The surface this antibody Fv covered on its target, a DUF5615 domain-containing protein, ran from the N-terminus across strands and acidic loops to a helix near the C-terminus, mixing charged side chains with small hydrophobic patches. All structures and binding outcomes here were predicted by computation, and none came from an experiment.

The target sequence: MNLLLDANISWRLIRLLTPHFEQIHHVEKCGLPIPASDIEIWNWAKANDAIIVTNDDDFYHFLAQKGFPPKIVLLRIGNQSTSHIQELIIRNRQQILALSESEQHGILEIV

The starting Fv: VH: QVQLQESGPGLVKPSQTLSLTCSFSGFSLSKISVKVGWIRQPSGKGLEWLAYIDSDDDKTYNPSLKSRLTISKDTSKNQVSLKITSVTAADTAVYFCARLRDKFPHYWGQGTLVTVSS VL: DIQMTQSTSSLSASVGDRVTITCRASQRITDRLAWYQQKPGKAVKLLIYYANILKSGVPSRFSGSGSGTDYTLTISSLQQEDFATYFCQQSYGGPLTFGQGTKLEIK

Modelled complex:
């Protein structure tokens, strides 16, 4: 399962999440422009079968307009430490995996 | 739609080289993290993983067989090939190719029977 | 190498029964465990991976559970089309290895 971490999430999470997922990507480390536009991120995630992990509502609006794929994990949190974000993603790993297989849902919101 | 199809010789004589080709559609080996591999099932026995290859041309072989195995790809033709040298009757099996995700075979071909017989 | 053991080689049940098939790893594999269905003359089908994640298009009567070394596949209400052989497989470490299979026969 491929995750693509949005720019507002620390790229340091790549190393911390790798033991729990097969592939972790970050928008600043995957060959996209820096900064990448939301549509460039969307298109990269679609082309690479990646789930976008973000705290930005803009991808929710892309999902409503364009449908999935790609799938979205939306972190509904304020500014949080890298370790707290790590814990949230790991704690919800099975729900994120289930999202990847869903034919009916394109988004998982984590509170 | 992901599809894979094996082709092989059907019959191979002992000591010869067995060559197999997997042709696939609905995905490309140019994508990051895509792997294609080979699994076999000898008659009356379980499944045995042989090898896989990824988009970076990284090749992983079953250590028990690696001295006889060669996996290769042709990305432009959507093909993966496997060779097994010095075959014996123990190599008689149904051979499957598969697309792997997270090191799980997610999509399998229907298999091709190869018989090693004099 | 990590050995995968399915202690039951054959199991008989009736349509509508709840069926469980077990798989044991020779060491802890966390949740890197998948279940496959094999029918004669058909491509092998992935049912479950990461121990309990149902593959898209697989009927919801299939479920997986377990952790560490012990894993189960459950069919909650057996259907006639579920007659098949079922294999477990680990992806945790070393060569990918499969269980010997459990043949499910419908009475």
């Amino acid at each position: 399962m491929n995750l693509l971490l949005d720019a507002n999430i620390s790229w340091r999470l790549i190393r911390l999440l790798t033991p729990h997922f097969e592939q972790i990507h970050h928008v600043e480390k995957c060959g996209l422009p820096i900064p990448a536009s939301d549509i460039e991120i969307w298109n990269w995630a679609k082309a690479n079968d990646a789930i976008i992990v973000t705290n930005d509502d803009d991808f929710y609006h892309f999902l409503a307009q364009k449908g999935f794929p790609p799938k979205i994990v939306l972190l509904r949190i304020g500014n949080q430490s890298t370790s707290h974000i790590q814990e949230l993603i790991i704690r919800n790993r099975q729900q994120i995996l289930a999202l990847s297989e869903s034919e009916q849902h394109g988004i998982l919101e984590i509170v | 739609q992901v599809q894979l199809q094996e082709s092989g010789p059907g019959l191979v004589k002992p000591s010869q080289t067995l060559s197999l080709t997997c042709s696939f559609s609905g995905f490309s080996l140019s994508k990051i993290s895509v792997k294609v591999g080979w699994i076999r099932q000898p008659s009356g026995k379980g499944l045995e993983w042989l090898a896989y290859i990824d988009s970076d041309d990284d090749k992983t072989y079953n250590p028990s067989l690696k001295s006889r195995l060669t996996i290769s790809k042709d990305t432009s033709k959507n093909q993966v090939s496997l060779k097994i040298t010095s075959v014996t009757a123990a190599d008689t099996a149904v051979y499957f190719c598969a697309r792997l995700r997270d090191k799980f075979p997610h999509y399998w071909g229907q298999g091709t029977l190869v018989t090693v017989s004099s | 190498d990590i050995q995968m053991t399915q202690s039951t080689s054959s199991l008989s049940a009736s349509v509508g029964d709840r069926v469980t098939i077990t798989c044991r790893a020779s060491q802890r594999i966390t949740d890197r465990l998948a279940w496959y269905q094999q029918k004669p003359g058909k491509a092998v089908k992935l049912l479950i991976y990461y121990a309990n994640i149902l593959k898209s298009g697989v009927p919801s009567r299939f479920s997986g559970s377990g952790s560490g070394t012990d894993y189960t596949l459950t069919i909650s209400s057996l259907q006639q089309e579920d007659f098949a052989t079922y294999f477990c497989q680990q992806s945790y470490g070393g060569p990918l290895t499969f269980g010997q299979g459990t043949k499910l026969e419908i009475k």

Binder residues carry H: or L: for the heavy or light chain, and target residues have no prefix. Numbering is sequential along each chain rather than by an antibody scheme.

At the start, the heavy chain packed against H25 and W44 and formed salt bridges with E22, D49 and E101. The light chain lay along the helix from R93 to E101.

## H:I32S

H:I32S, in CDR-H1, lowered predicted affinity relative to the starting sequence. The isoleucine had rested against H25 and W44, and the serine variant could not be placed reliably on the target. A small polar side chain was probably poor cover for those rings.

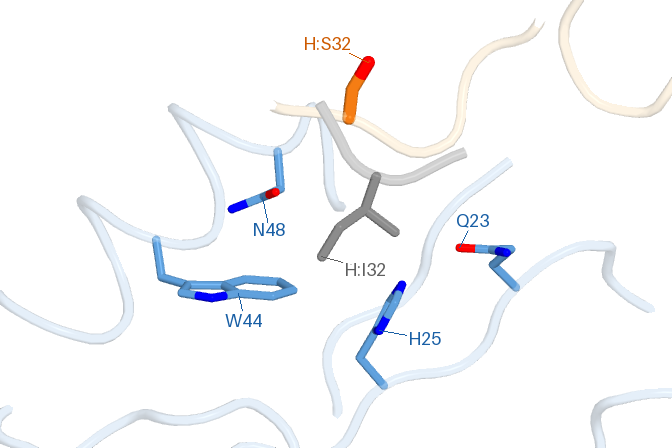
H:I32S is overlaid on the parent pose, with the old side chain gray, the new one orange, and target residues Q23, H25, W44 and N48 blue. Only one of the repeated predictions is pictured each time, with dashes for its possible hydrogen bonds; some don't hold up in repeat predictions, and the text doesn't count them.

## H:K103R

H:K103R, in CDR-H3, made a poorer predicted binder. The lysine had a backbone hydrogen bond to E22, while the variant's binding mode was uncertain. Arginine kept both backbone and charge, so that contact did not explain the loss.

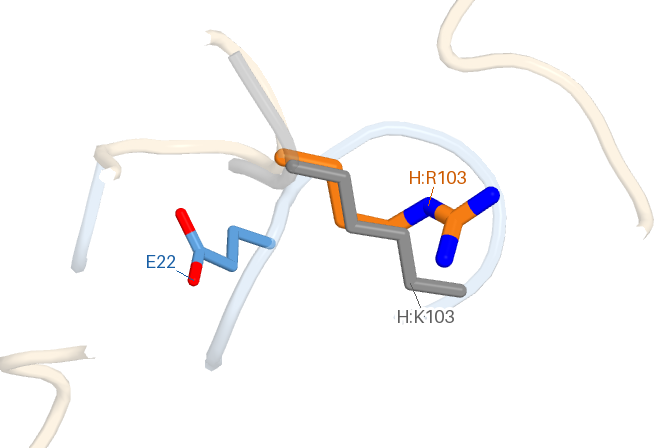
H:K103R is shown beside E22.

## L:I53L

Predicted affinity was lower with L:I53L, in CDR-L2. Isoleucine had packed against L97 and A98, and leucine gave no dependable complex. Since both are hydrophobic and equal in size, the fit may have depended on where the side chain branched.

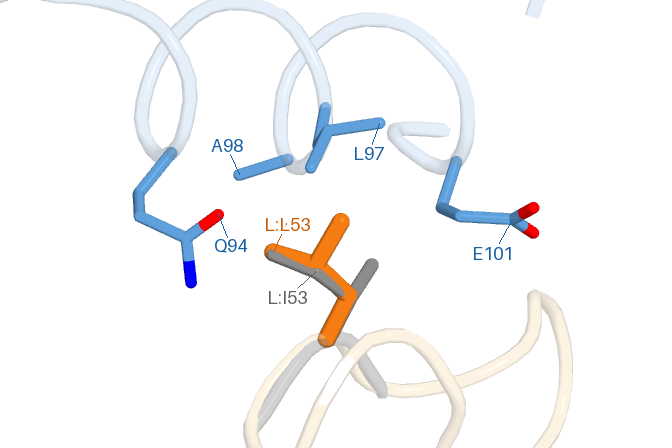
L:I53L is overlaid on the parent pose near Q94, L97, A98 and E101.

## L:L54D

The neighbouring substitution, L:L54D, reduced predicted affinity. Leucine had only grazed E101, yet the variant had no well-defined placement. Aspartate may have unsettled CDR-L2 or brought unwelcome charge toward an acidic region.

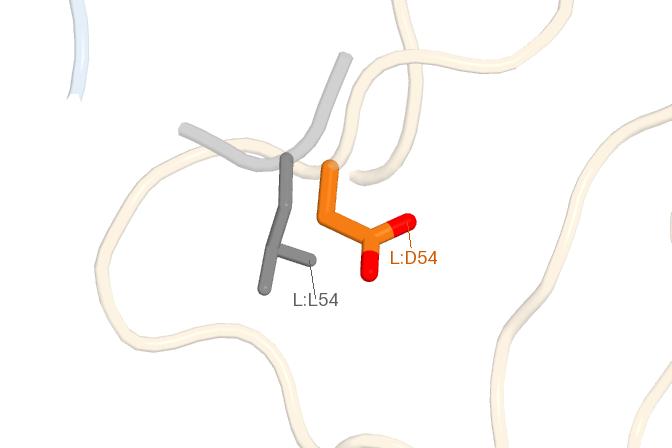
L:L54D is shown with no target residue close enough to draw.

## L:Y49D

The framework variant L:Y49D was a poorer predicted binder. Tyrosine had both hydrogen-bonded to E101 and lain against it. No reliable arrangement emerged with aspartate, which removed the ring and would be expected to repel the glutamate.

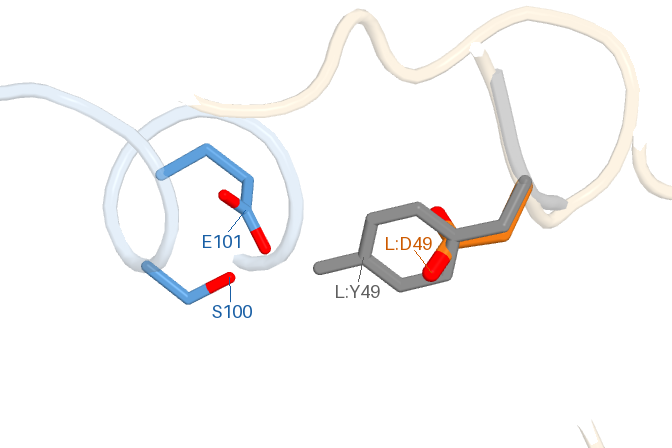
L:Y49D is overlaid on the parent pose beside S100 and E101.

## L:D31N

With L:D31N, in CDR-L1, predicted affinity fell. Aspartate had formed a salt bridge with R93, and the variant's contacts could not be established. Asparagine is similar in shape but neutral, suggesting that the charge mattered.

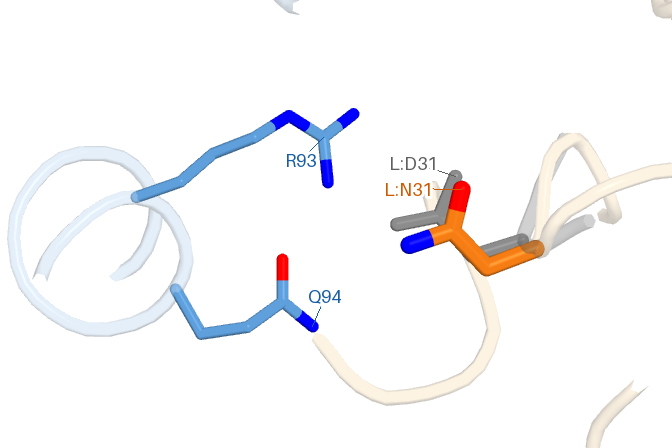
L:D31N is overlaid on the parent pose beside R93 and Q94.

## L:G93E

L:G93E, in CDR-L3, gave higher predicted affinity, and this variant replaced the starting design as the parent sequence. Neither residue touched the target consistently. Elsewhere, H:I32 gained packing against N48, though the contacts did not show how the two changes were linked.

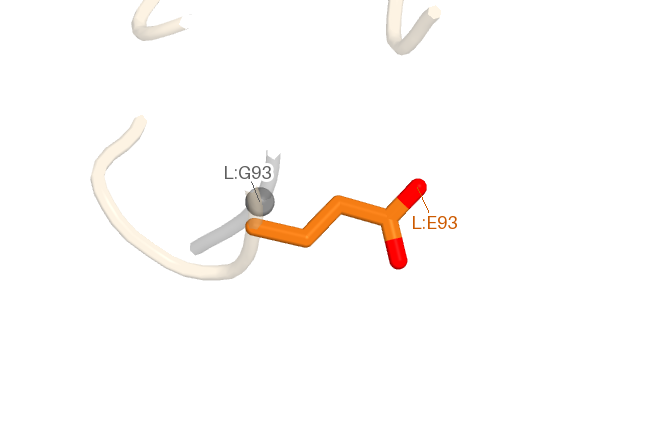
L:G93E is shown with no target residue within drawing range.

## H:I32T

On the new parent, H:I32T made a far poorer predicted binder. Isoleucine had contacted H25, W44 and N48, whereas threonine left the complex ill-defined. Threonine keeps the beta branch but, like serine, is smaller and more polar, so both results pointed to a need for hydrophobic bulk.

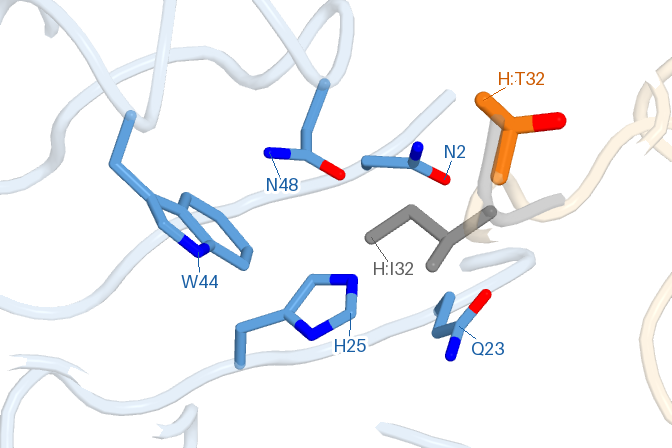
H:I32T is shown among N2, Q23, H25, W44 and N48.

## H:D56N

H:D56N, in CDR-H2, produced a better predicted binder and was carried forward. The position had no persistent target contact before or after. Removing a negative charge may have suited the acidic surface, but no direct interaction accounted for the gain.

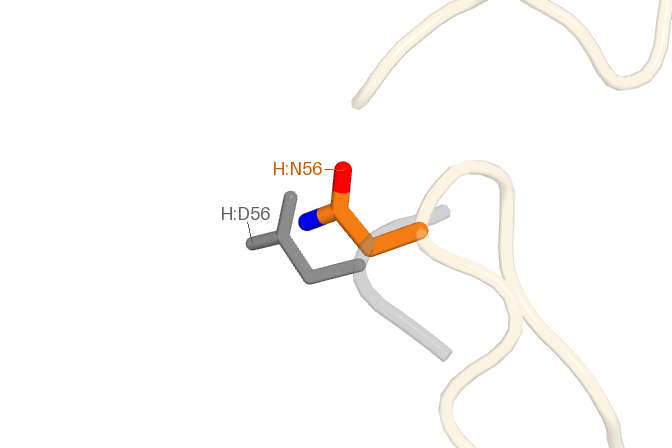
H:D56N is shown with no target residue near enough to include.

## H:H106D

Predicted affinity was far lower after H:H106D, in CDR-H3. Histidine had made no lasting contact, yet the variant could not be positioned with confidence. The cause was unclear, although altered loop shape or added negative charge could have contributed.

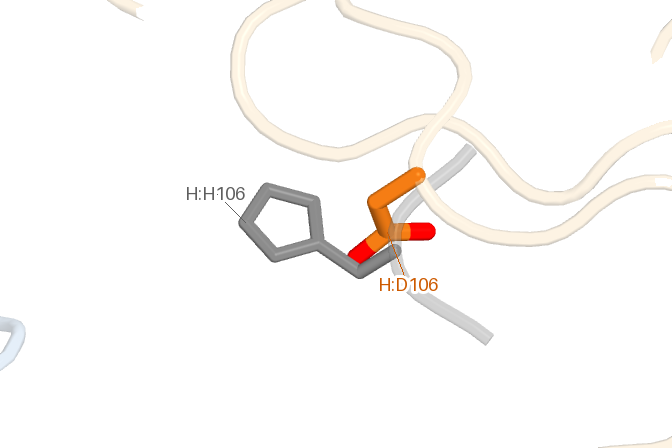
H:H106D appears without target residues, none being close enough.

## H:D102N

H:D102N, in the same loop, lowered predicted affinity sharply. Aspartate had hydrogen-bonded to the M1 backbone and packed against E22 despite their like charges. Neutralizing it might have eased that repulsion, but no convincing complex resulted. The carboxylate was perhaps more valuable as a partner for the target's N-terminus.

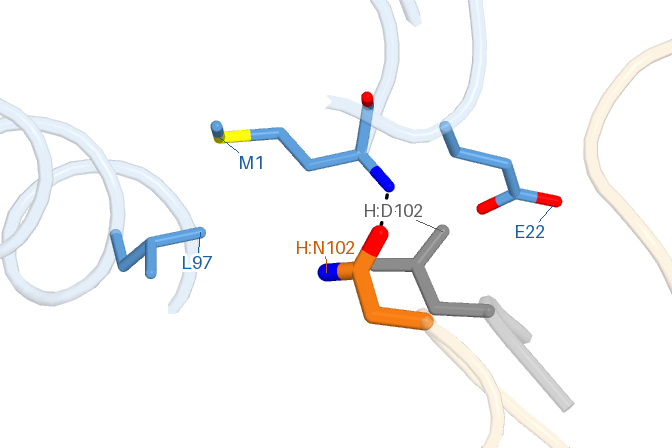
H:D102N is shown with M1, E22 and L97.

## H:S33G

H:S33G, in CDR-H1, raised predicted affinity and joined the parent sequence. Serine had hydrogen-bonded to D49, while glycine only brushed N2 and Q23. However, H:I32 gained backbone hydrogen bonds to N2 and N48, and H:K31 packed against N48. Glycine's small size and backbone freedom probably let the loop settle more closely.

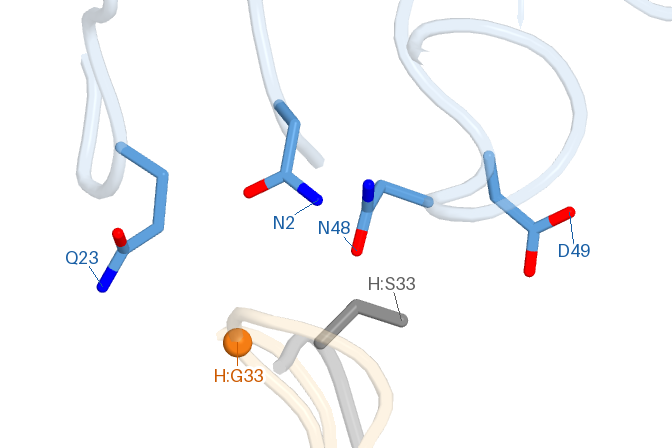
H:S33G is shown with N2, Q23, N48 and D49.

## L:N52Q

The CDR-L2 variant L:N52Q was a better predicted binder and became the parent sequence. Asparagine's hydrogen bond to Q94 gave way to packing by the longer glutamine. Meanwhile, L:D31 gained a hydrogen bond to Q94, and H:K31 lost its contact with N48. Engaging Q94 through two residues may have outweighed that loss.

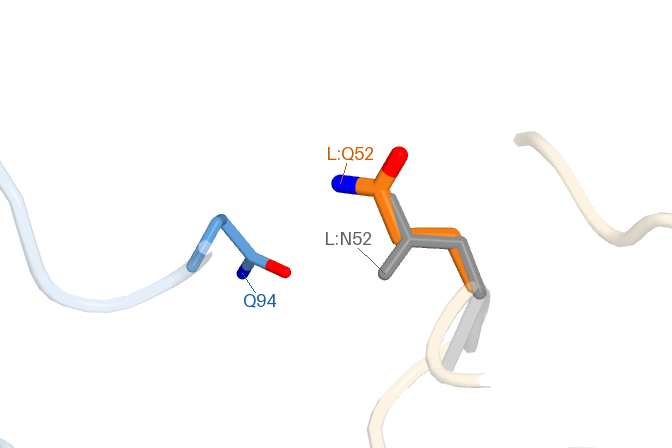
L:N52Q is shown beside Q94.

## L:Y50M

L:Y50M, also in CDR-L2, gave much lower predicted affinity. Tyrosine had lain against L97, and the methionine variant found no clear binding position. A flexible chain was apparently no substitute for the broad, rigid ring.

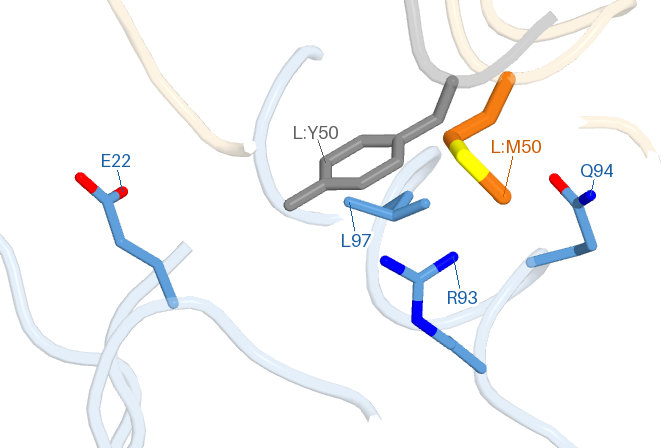
L:Y50M is shown with E22, R93, Q94 and L97.

## H:G33A

H:G33A made a far poorer predicted binder, so glycine stayed. Alanine likewise only skimmed N2 and Q23, but H:I32 lost its backbone hydrogen bond and packing with N48. H:I32 regained H25 and H:K35 regained a salt bridge to E22, while the charge of H:D102 came close to E22 again. As glycine outperformed both serine and alanine, even a small side chain seemed to hinder the loop's fit against N48.

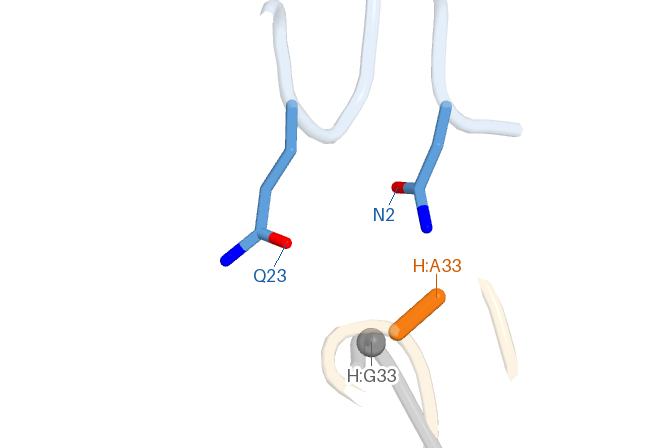
H:G33A is shown beside N2 and Q23.

## L:R32E

Predicted affinity dropped steeply with L:R32E, in CDR-L1. Arginine had hydrogen-bonded to the P19 backbone while sitting near the similarly charged R93. Glutamate formed no stable contact, even with R93.

Although L:Y50 gained packing and a hydrogen bond with R93, H:K31 lost its salt bridge to D49, H:I32 lost its contacts with N2 and W44, and the charge of H:D102 approached E22. The arginine may therefore have helped to orient the whole Fv.

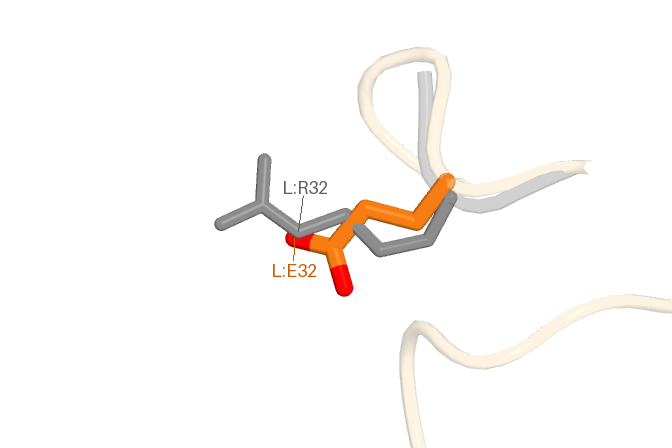
L:R32E is shown with the parent overlaid on the variant's pose and no target residue close enough to draw.

## H:D102V

H:D102V was a much poorer predicted binder than its parent. Aspartate had bonded to the M1 backbone and rested against E22, and valine yielded no trustworthy complex. With both an amide and a hydrophobic replacement faring badly, the carboxylate itself appeared important.

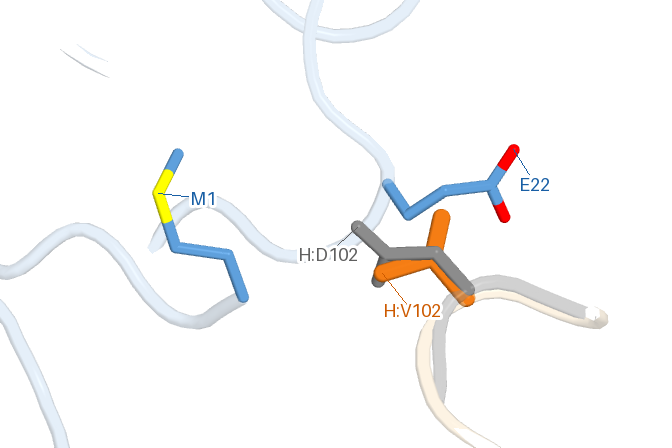
H:D102V is overlaid on the parent pose beside M1 and E22.

## The final design

The best design combined L:G93E, H:D56N, H:S33G and L:N52Q, and was a far better predicted binder than the starting Fv.

Its sequence: VH: QVQLQESGPGLVKPSQTLSLTCSFSGFSLSKIGVKVGWIRQPSGKGLEWLAYIDSNDDKTYNPSLKSRLTISKDTSKNQVSLKITSVTAADTAVYFCARLRDKFPHYWGQGTLVTVSS VL: DIQMTQSTSSLSASVGDRVTITCRASQRITDRLAWYQQKPGKAVKLLIYYAQILKSGVPSRFSGSGSGTDYTLTISSLQQEDFATYFCQQSYEGPLTFGQGTKLEIK

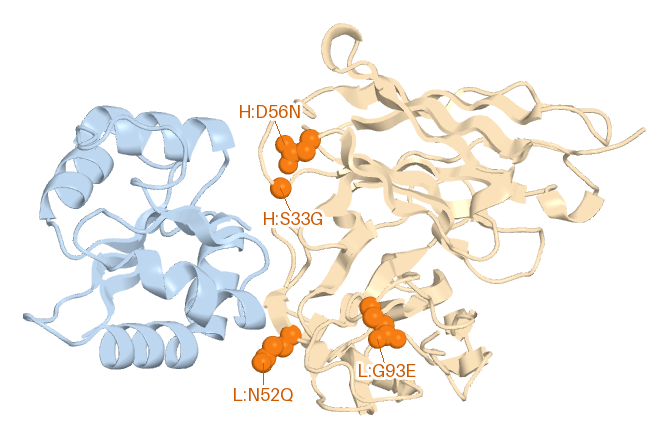
The final complex is shown with the target pale blue, the binder pale orange, and side chains that differ from the start as orange spheres.

## What this target wanted

On the heavy chain, the predictions favored hydrophobic H:I32 against W44 and N48, glycine beside it at H:33, and the carboxylate of H:D102 at M1. On the light chain, they favored aromatic L:Y50 and beta-branched L:I53 over L97, glutamine at L:52 against Q94, acidic L:D31 opposite R93, and L:R32 reaching the P19 backbone.

E101 was held by L:Y49, whose tyrosine was preferred to aspartate, together with H:R101, L:K55 and L:S56, while H:K31 paired with D49. Those last four binder positions were never varied. Away from direct contact, the predictions preferred L:E93 and H:N56 for reasons that remained unclear.

They disfavored small polar residues at H:32, a side chain at H:33, and new acids at L:32, L:49, L:54 or H:106. Even the conservative substitutions H:K103R and L:I53L lowered predicted affinity. So did removing an apparent charge clash at H:D102 or L:R32, each of which also hydrogen-bonded to the target's backbone.